Tuning an antibody Fv against an excisionase family DNA binding protein

The surface this antibody covered on its target, an excisionase family DNA binding protein from Actinomycetaceae, centred on a helix ending in charged residues and the loop after it, where a tyrosine sat between two glycines. A patch of aliphatic side chains lay alongside. All structures and outcomes here reflect how a computational model saw the interface, and none was measured in a lab.

Target sequence: MSAPKSQAGPRTAFVTVDDFAKALSVSPSTVRNAINRGEVHTIRFARAVRIPISEFERLGYGIPAFLLSENGEAA

Starting Fv: VH: EVQLQQSGPELVKPGASVKMSCKASGYLSTDANANWVKQSHGKSLEWIGRILTAIDIIFYNQKFKGKATLTVDKSSRTAHMELRSLTSADSALYFCVRDVFEGRRVKVYWGQGTTVTVSS VL: DILLTQSPAILSVSPGERVSFSCRASQSISDYLHWYQQRTNGSPRLVIKYASTLESGIPSRFSGSGSGTDFTLSINSVESEDIADYYCQQLQNPRLTFGGGTKLEIK

In silico complex, binder last:
Amino acid sequence: MSAPKSQAGPRTAFVTVDDFAKALSVSPSTVRNAINRGEVHTIRFARAVRIPISEFERLGYGIPAFLLSENGEAA
Amino acid sequence: EVQLQQSGPELVKPGASVKMSCKASGYLSTDANANWVKQSHGKSLEWIGRILTAIDIIFYNQKFKGKATLTVDKSSRTAHMELRSLTSADSALYFCVRDVFEGRRVKVYWGQGTTVTVSS
Amino acid sequence: DILLTQSPAILSVSPGERVSFSCRASQSISDYLHWYQQRTNGSPRLVIKYASTLESGIPSRFSGSGSGTDFTLSINSVESEDIADYYCQQLQNPRLTFGGGTKLEIK
């Protein structure tokens, strides 16, 4: 695991459906429909669905800046 | 080895529509994105739009919303773009671009281009 | 939308010289930047991916550097086959953009 303070690193390894939708400028239901079709990779965390941050690169995009942390996020 | 074959040149009148195609020979992942790029006067490249084929979402450059319509047929490995209400400003070379991401191992394929000439 | 500004518009150099192409982004794009080469009458081809990774089949005289907003493509000894237009492209966000291009000429 890389150091949490390294520059340009992701804030977290997983994102919510809402943040993924915001990053792609689509509705959360669009994302949920893709999840239901098995097209977006997910994991279950407790009772919540989470999307690996690597999904952005799989789709051909960078990790959005609002999901990157420069500091303040402790491991 | 993947090659993209685009449909042939189009000579059309103002106001008409044109639909061009881009077919992949060889294996192309069903997750490959489909992009179209306009090149005017052989100089600037303008991205028109992209289909995220893996999740069935389409993004358009705002300049081309209402002008271009993108589709992809996964089973035939063929992407299409329709341009409507053509004017002389639409005369250009149009490239099909397919890209496939496996982490940071990216493969990018460009078609040969389709020339559209709009004349009265 | 993220603006990419390439400079200069034209580079004119002698064979064997080192050249550098500049691409500047209007906001940080991390290393999500590709470089393309387009020879006359040809399709663009990928040269450098993710700012610094050389594409397979591209001569080792090509290299890329930078992150954030300032990026450089370099050719350390220009050959006649390198005469082309060079474009940067960002893939940070869904609305992809290209730079305006830099034309490489050989004196």
């Amino acid at each position: 695991m890389s150091a949490p303070k390294s520059q340009a690193g992701p804030r977290t390894a997983f994102v919510t459906v809402d943040d993924f939708a915001k990053a792609l400028s689509v509705s959360p239901s669009t994302v949920r429909n893709a999840i239901n079709r098995g097209e977006v990779h997910t994991i279950r965390f407790a009772r919540a669905v989470r999307i690996p941050i690597s999904e952005f690169e799989r789709l051909g995009y960078g990790i959005p800046a609002f999901l990157l942390s420069e500091n303040g996020e402790a491991a | 080895e993947v090659q993209l074959q685009q449909s042939g040149p189009e000579l059309v009148k103002p106001g008409a529509s044109v639909k061009m195609s881009c077919k992949a020979s060889g294996y192309l992942s069903t997750d490959a994105n489909a992009n179209w790029v306009k090149q005017s006067h052989g100089k600037s490249l303008e991205w028109i739009g992209r289909i995220l084929t893996a999740i069935d979402i389409i993004f358009y450059n705002q300049k081309f919303k209402g002008k271009a319509t993108l589709t992809v047929d996964k089973s035939s490995r063929t992407a299409h773009m329709e341009l409507r209400s053509l004017t002389s400003a639409d005369s250009a070379l149009y490239f099909c671009v397919r890209d496939v991401f496996e982490g940071r191992r990216v493969k990018v394929y460009w078609g040969q281009g389709t020339t559209v000439t709009v004349s009265s | 939308d993220i603006l990419l500004t390439q400079s200069p518009a034209i580079l004119s150099v002698s064979p064997g010289e080192r050249v550098s192409f500049s691409c500047r982004a209007s906001q940080s794009i991390s290393d999500y930047l590709h470089w393309y080469q387009q020879r006359t009458n040809g399709s663009p081809r990928l040269v450098i991916k993710y700012a610094s990774t050389l594409e397979s089949g591209i001569p080792s005289r090509f290299s890329g550097s930078g992150s954030g907003t300032d990026f450089t493509l370099s050719i350390n000894s220009v050959e006649s086959e390198d005469i082309a237009d060079y474009y940067c492209q960002q893939l940070q966000n869904p609305r992809l953009t290209f730079g305006g291009g830099t034309k490489l000429e050989i004196k």

Antibody residues carry H: or L: for the heavy or light chain, and target residues have no prefix. Numbering is sequential along each chain. Each variant was compared with its parent, the best design up to that point.

1. The first mutation was H:Arg50 to Tyr in CDR-H2. The arginine hydrogen-bonded to the Gly60 backbone and to Tyr61, which it also lay against. Predicted binding was much weaker, and the starting design remained the parent. The variant could not be placed reliably on the target. A rigid ring probably could not reproduce the reach and hydrogen bonding of arginine at this loop.

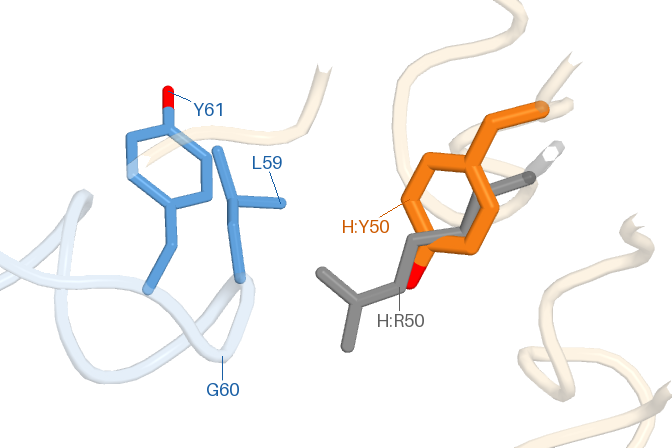
H:Arg50 to Tyr, with the old side chain in gray, the new one in orange, and target residues Leu59, Gly60 and Tyr61 in blue. In every panel, a dashed line is a polar contact in that particular model; the text goes by what most predictions agree on, which may be fewer bonds.

2. In CDR-H3, H:Gly103, which only grazed Glu57, was changed to Arg. This weakened predicted binding and was dropped. The arginine brushed Ser54 and Glu57 without forming a salt bridge, so the loop may have given up glycine's flexibility for nothing in return.

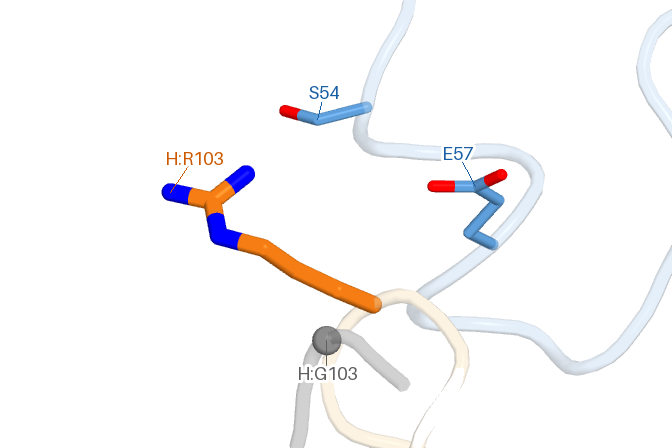
H:Gly103 to Arg, near target Ser54 and Glu57.

3. This variant combined H:Leu52 to Trp in CDR-H2 with L:Gln92 to Asn in CDR-L3. The leucine rested on Tyr61, while the glutamine lay against Gly62 and hydrogen-bonded to the backbone of Gly62 and Ile63. Predicted binding was far weaker, and neither mutation was kept. No dependable pose emerged. Tryptophan may have been too large, or asparagine too short, but the two effects could not be separated.

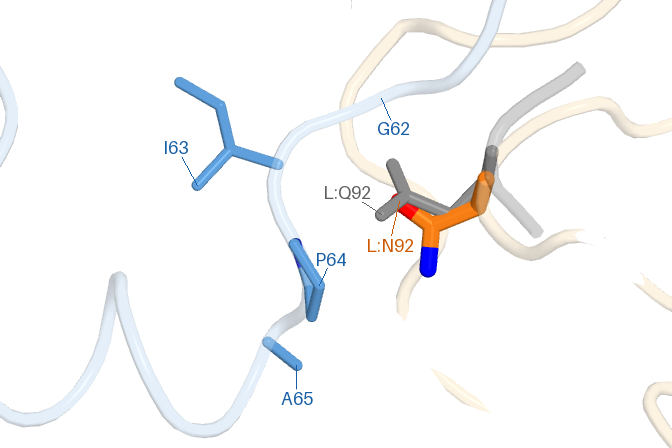
L:Gln92 to Asn, with target Gly62, Ile63, Pro64 and Ala65.

4. H:Asp56 to Lys reversed a charge in CDR-H2, where the aspartate made only glancing contact with Arg37. Predicted binding became stronger, making this the new parent. The lysine formed a salt bridge with Glu39. That pairing apparently outweighed both the nearby positive charge of Arg37 and the loss of a salt bridge between H:Asp31 and Arg58.

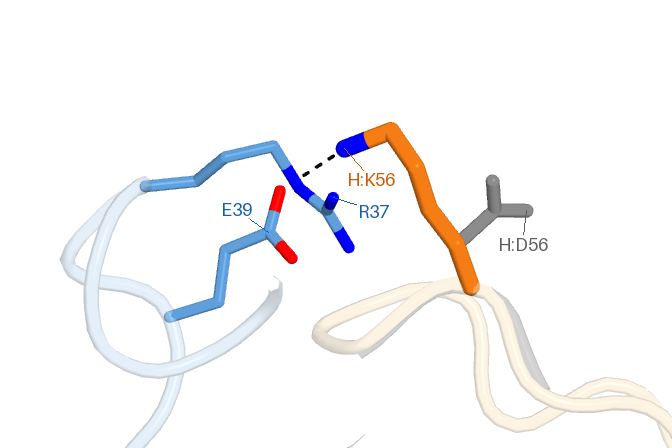
H:Asp56 to Lys, beside target Arg37 and Glu39.

5. L:Tyr32 to Phe in CDR-L1 came with L:Leu96 to Gly in CDR-L3. The tyrosine hydrogen-bonded to Glu57 and packed against Glu57, Tyr61 and Gly62, and the leucine touched Tyr61. The pair gave weaker predicted binding and was set aside. Phenylalanine kept the Tyr61 and Gly62 contacts but lost Glu57, and glycine made no lasting contact. Hydrogen bonds from H:Asn33 and H:Arg50 to the target backbone also disappeared. Removing either the hydroxyl or the leucine side chain could have loosened the fit.

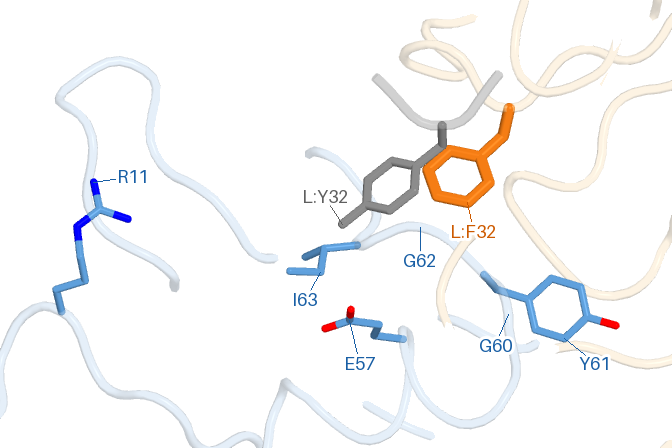
L:Tyr32 to Phe, with target Glu57 and the stretch from Gly60 to Ile63.

6. L:Pro94, a CDR-L3 residue nestled against Leu24 and Tyr61, was mutated to Gly. Predicted binding was stronger, and the mutation was carried forward with H:Lys56. The pose shifted, and the glycine made a backbone-to-backbone hydrogen bond with Tyr61. H:Arg50 let go of Tyr61 and, along with H:Leu52, settled against Gly60, while H:Ile57 moved from Thr30 to Leu24. Glycine has the backbone NH and the flexibility that proline lacks, which likely allowed the two main chains to pair.

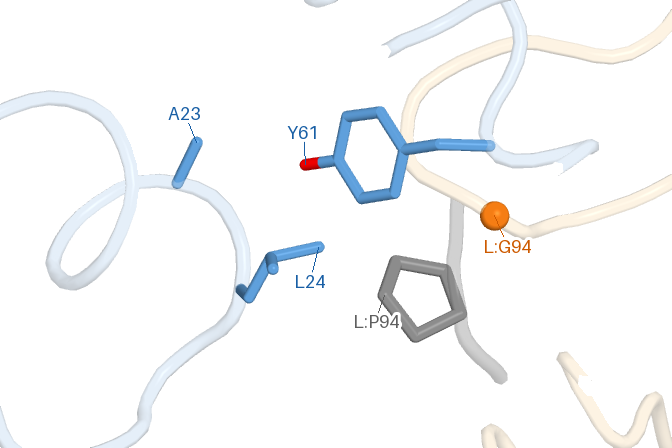
L:Pro94 to Gly, near target Ala23, Leu24 and Tyr61.

7. H:Ile55 to Leu in CDR-H2 was paired with H:Val100 to Ser in CDR-H3. The isoleucine leaned on Glu39 and Leu59, whereas the valine had no consistent target contact. Predicted binding came out much weaker, so the parent stood. Leucine retained only Leu59, and serine did not engage the target. So small a contact change hardly explains the result, though either β-branched residue may have helped shape its loop.

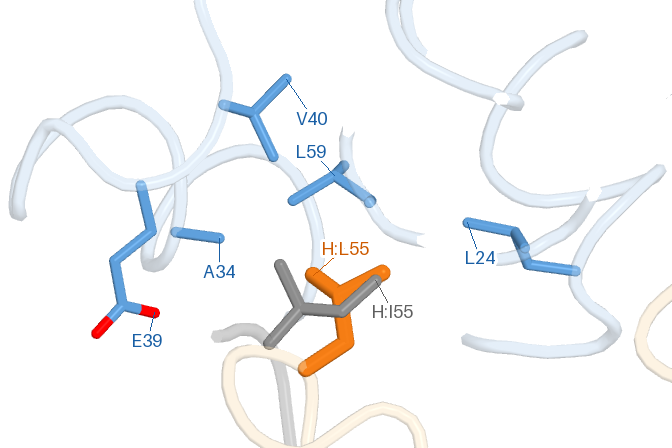
H:Ile55 to Leu, among target Leu24, Ala34, Glu39, Val40 and Leu59.

8. L:Gln92, which by now lay against Ile63 and Ala65, was changed to Tyr. The result was much weaker predicted binding, and the glutamine stayed. The tyrosine hydrogen-bonded to the backbone of Gly62 and Ala65. The heavy chain picked up contacts with Thr30, Glu39 and Val40, but lost the packing of H:Arg50 and H:Leu52 on Gly60 and of H:Ile57 on Leu24. Fitting in the ring seems to have disturbed the other side of the interface.

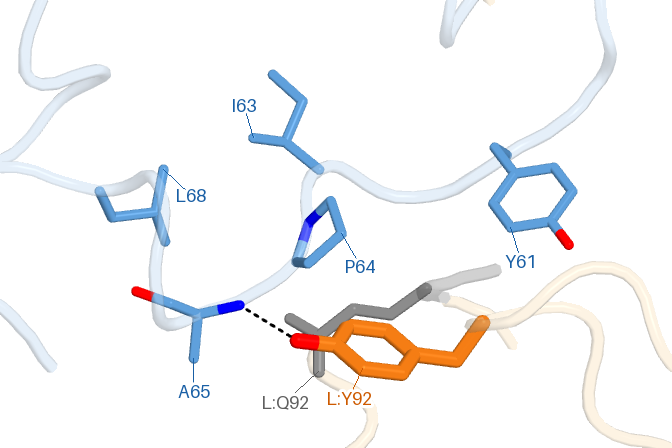
L:Gln92 to Tyr, with target Tyr61, Ile63, Pro64, Ala65 and Leu68.

9. H:Asn33 to Gln lengthened a CDR-H1 side chain that lightly touched Leu59 and Gly60 in this parent. Predicted binding weakened sharply, and the variant was discarded. Its pose was too uncertain to read contacts from. There may be no room for an extra methylene so close to the target backbone.

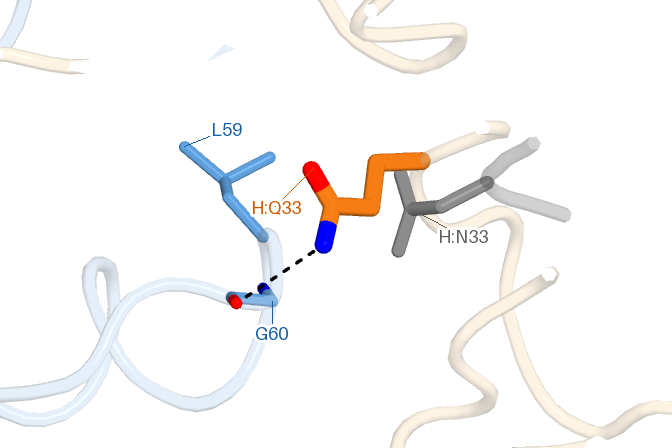
H:Asn33 to Gln, next to target Leu59 and Gly60.

10. L:Ser28 to Arg in CDR-L1 was made together with L:Tyr50 to Phe in CDR-L2. The serine skimmed Leu68, Gly72 and Glu73, and the tyrosine both packed against Glu57 and hydrogen-bonded to it. With stronger predicted binding, this variant became the parent. The arginine only brushed Leu68 and Asn71, and the phenylalanine had no stable contact. However, L:Tyr32 regained its hydrogen bond and packing with Glu57, and L:Ser30 replaced L:Gln92 against Ile63. Removing one hydroxyl may have freed Glu57 for the other tyrosine, although neither mutation was tested alone.

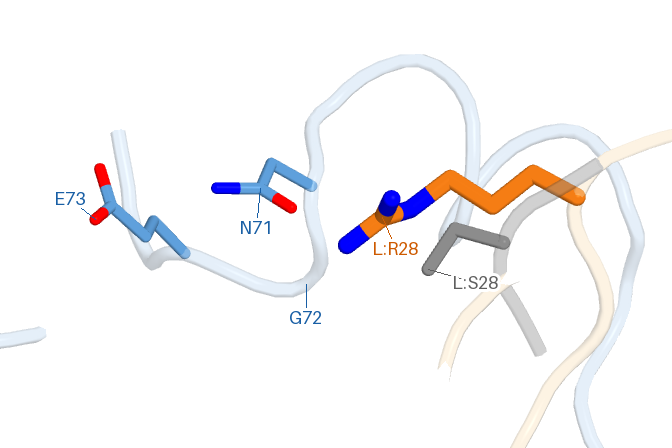
L:Ser28 to Arg, near target Asn71, Gly72 and Glu73.

11. H:Leu52, now packed against Gly60 and Tyr61, was mutated to Gln. Predicted binding was far weaker, so leucine was retained. Glutamine hydrogen-bonded to Tyr61 and the Leu59 backbone, but the pose moved, costing H:Arg50 its bond to Gly60 and H:Ile57 its contacts with Leu24 and Val26. This spot probably prefers a nonpolar side chain, with the amide satisfied only at its neighbours' expense.

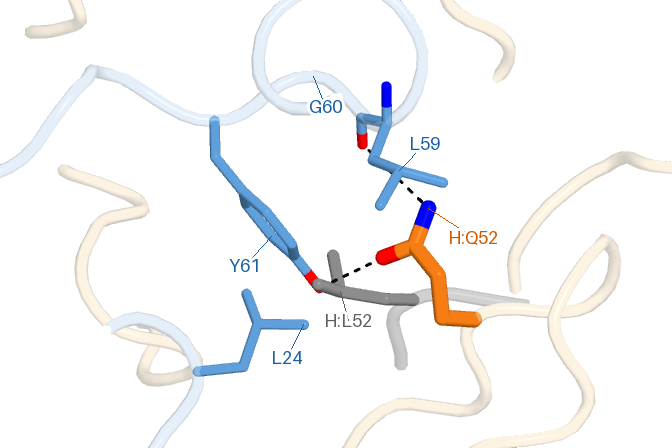
H:Leu52 to Gln, with target Leu24, Leu59, Gly60 and Tyr61.

12. H:Ala54 to Ser in CDR-H2 accompanied L:Asn93 to Asp in CDR-L3. The alanine scarcely reached Glu39 and Leu59. The asparagine held Tyr61 through packing and hydrogen bonds, including one between backbones, and also bonded to the Ala65 backbone. Together the mutations made predicted binding much weaker, and both were dropped. In a shifted pose, serine hydrogen-bonded to Arg58, while aspartate kept only a faint contact with Tyr61. Losing the amide's hydrogen bond donor is a plausible cause, though the serine may have contributed.

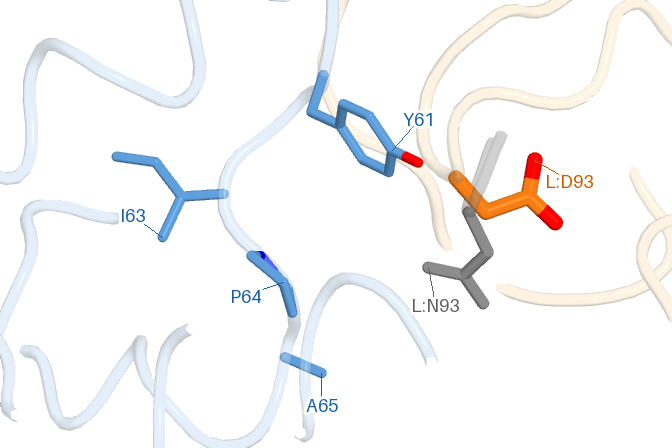
L:Asn93 to Asp, beside target Tyr61, Ile63, Pro64 and Ala65.

13. H:Arg104 to Lys in CDR-H3 was combined with L:Gly94 to Pro. The arginine formed a salt bridge with Glu57, and the glycine paired with the Tyr61 backbone. The parent was kept, as predicted binding was much weaker. Lysine hardly reached Glu57. Proline again packed against Leu24 and Tyr61, with a hydrogen bond from its backbone to Tyr61, but the pairing of main chains was gone and the pose shifted. Either loss could account for the outcome.

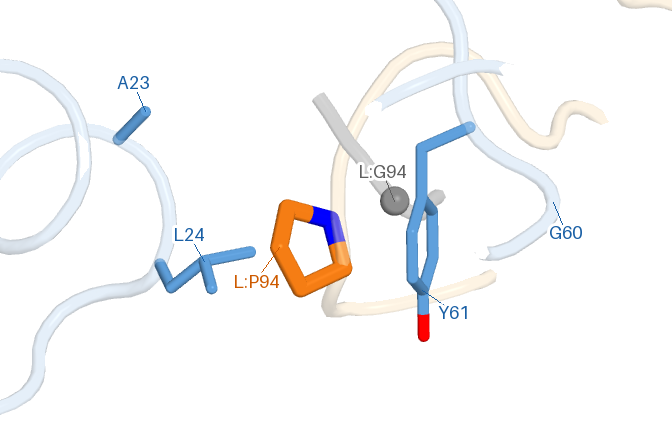
L:Gly94 to Pro, with target Ala23, Leu24, Gly60 and Tyr61.

14. H:Leu52 to Tyr put a phenol ring where leucine met Gly60 and Tyr61. Predicted binding was weaker, and the mutation was not adopted. Tyrosine touched the same residues, but L:Asn93 lost its packing and main-chain pairing with Tyr61, gaining a different hydrogen bond to it, and L:Tyr32 no longer packed against Glu57. The larger, more polar side chain may have nudged the target loop out of its fit with the light chain.

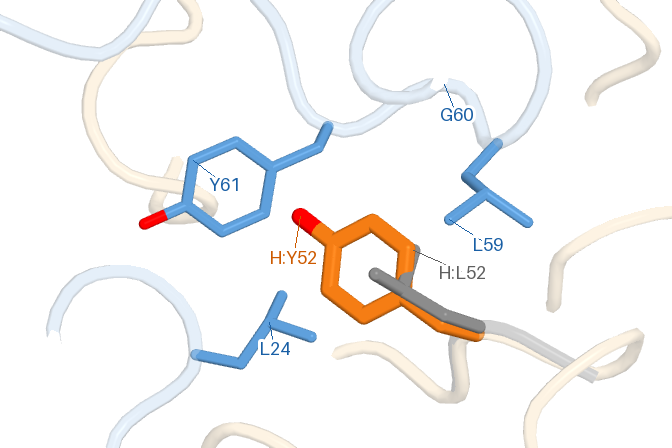
H:Leu52 to Tyr, near target Leu24, Leu59, Gly60 and Tyr61.

15. L:Tyr32 was changed to Leu. Its ring lay across Glu57, Gly62 and Ile63, and it hydrogen-bonded to Glu57. Weaker predicted binding left the parent in place. Leucine merely grazed Gly62, and L:Ser30 lost Ile63. Some added heavy-chain packing on Glu57 and Gly60 apparently could not replace a flat ring carrying a hydrogen bond donor.

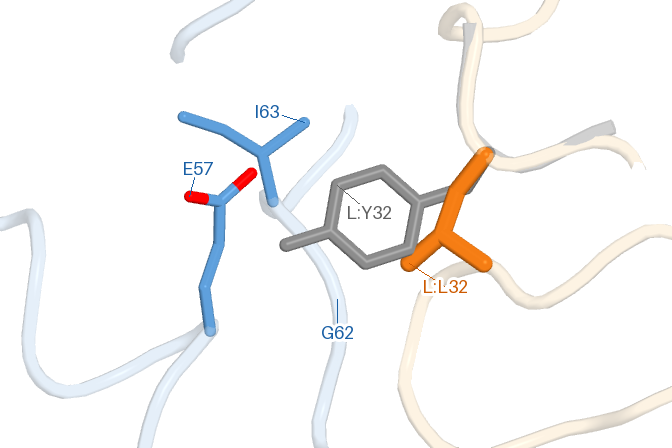
L:Tyr32 to Leu, with target Glu57, Gly62 and Ile63.

16. H:Leu52 to Phe placed an unsubstituted ring at the contact with Gly60 and Tyr61. Predicted binding was essentially unchanged, and the parent kept its leucine. Phenylalanine preserved both contacts, although L:Asn93 again lost its packing and main-chain pairing with Tyr61. Since that loss was tolerated here, the penalty for tyrosine at H:52 more likely came from its hydroxyl than from its ring.

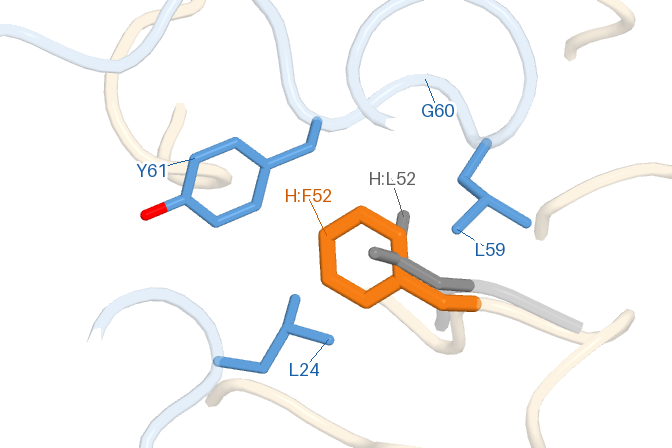
H:Leu52 to Phe, beside target Leu24, Leu59, Gly60 and Tyr61.

17. H:Phe59, which rested against Tyr61 from CDR-H2, was mutated to Tyr. Predicted binding stayed about level, and the parent did not change. The ring kept its contact and added a hydrogen bond to the Leu24 backbone. That bond perhaps only repaid the cost of taking the hydroxyl out of water.

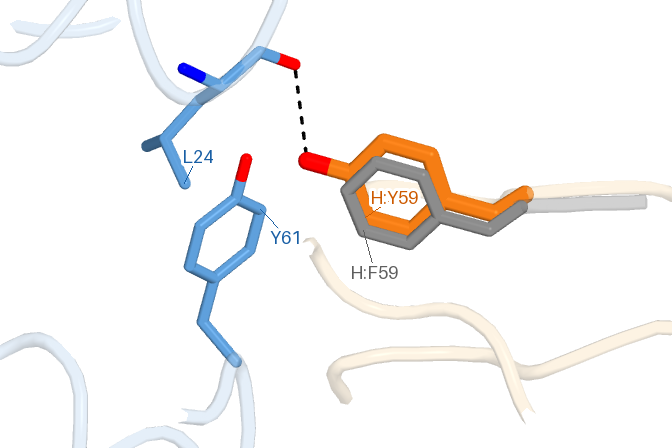
H:Phe59 to Tyr, with target Leu24 and Tyr61.

18. L:Ser30 to Lys in CDR-L1 was paired with L:Gly94 to Glu. The serine touched Ile63, and the glycine hydrogen-bonded to the Tyr61 backbone. Predicted binding was far weaker, and neither mutation was kept. There was no trustworthy pose to inspect. A long, charged side chain could have crowded the target loop at either position.

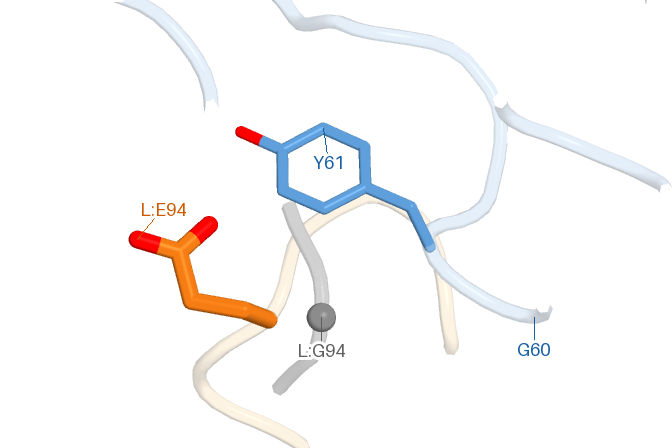
L:Gly94 to Glu, overlaid on the parent's pose, with target Gly60 and Tyr61.

The best design overall was variant 10, carrying H:Asp56 to Lys, L:Ser28 to Arg, L:Tyr50 to Phe and L:Pro94 to Gly. Its predicted binding was much stronger than that of the starting Fv, and its interface was modelled with confidence.

Final Fv: VH: EVQLQQSGPELVKPGASVKMSCKASGYLSTDANANWVKQSHGKSLEWIGRILTAIKIIFYNQKFKGKATLTVDKSSRTAHMELRSLTSADSALYFCVRDVFEGRRVKVYWGQGTTVTVSS VL: DILLTQSPAILSVSPGERVSFSCRASQRISDYLHWYQQRTNGSPRLVIKFASTLESGIPSRFSGSGSGTDFTLSINSVESEDIADYYCQQLQNGRLTFGGGTKLEIK

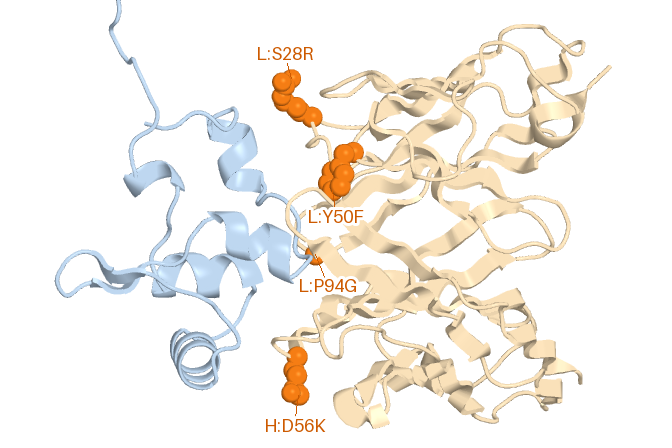
The final complex, with the target in pale blue, the antibody in pale orange, and side chains that differ from the start as orange spheres.

For this target, the predictions favored a close fit to the stretch from Glu57 to Ile63, with hydrogen bonds to its backbone. On the heavy chain, that meant a short amide at H:Asn33 for Leu59, a long donor at H:Arg50 for Gly60, and a nonpolar Leu or Phe at H:52. On the light chain, it meant an amide at L:Asn93 and a flexible L:Gly94, both paired with the Tyr61 main chain. Either Phe or Tyr at H:59 served to pack against Tyr61.

Around that core, the favored design held Glu57 with L:Tyr32 and H:Arg104, covered Arg58 with H:Phe101, and met Leu24, Val26 and Leu59 with H:Ile57 and H:Ile55. Lys was preferred to Asp at H:56, although its salt bridge was not among the final contacts.

The predictions argued against polar side chains at H:52, a longer one at H:33, tyrosine at H:50 or L:92, and arginine in place of H:Gly103. Extra hydrogen bonds did not reliably help, especially when they came at the cost of existing contacts around Gly60 and Leu24.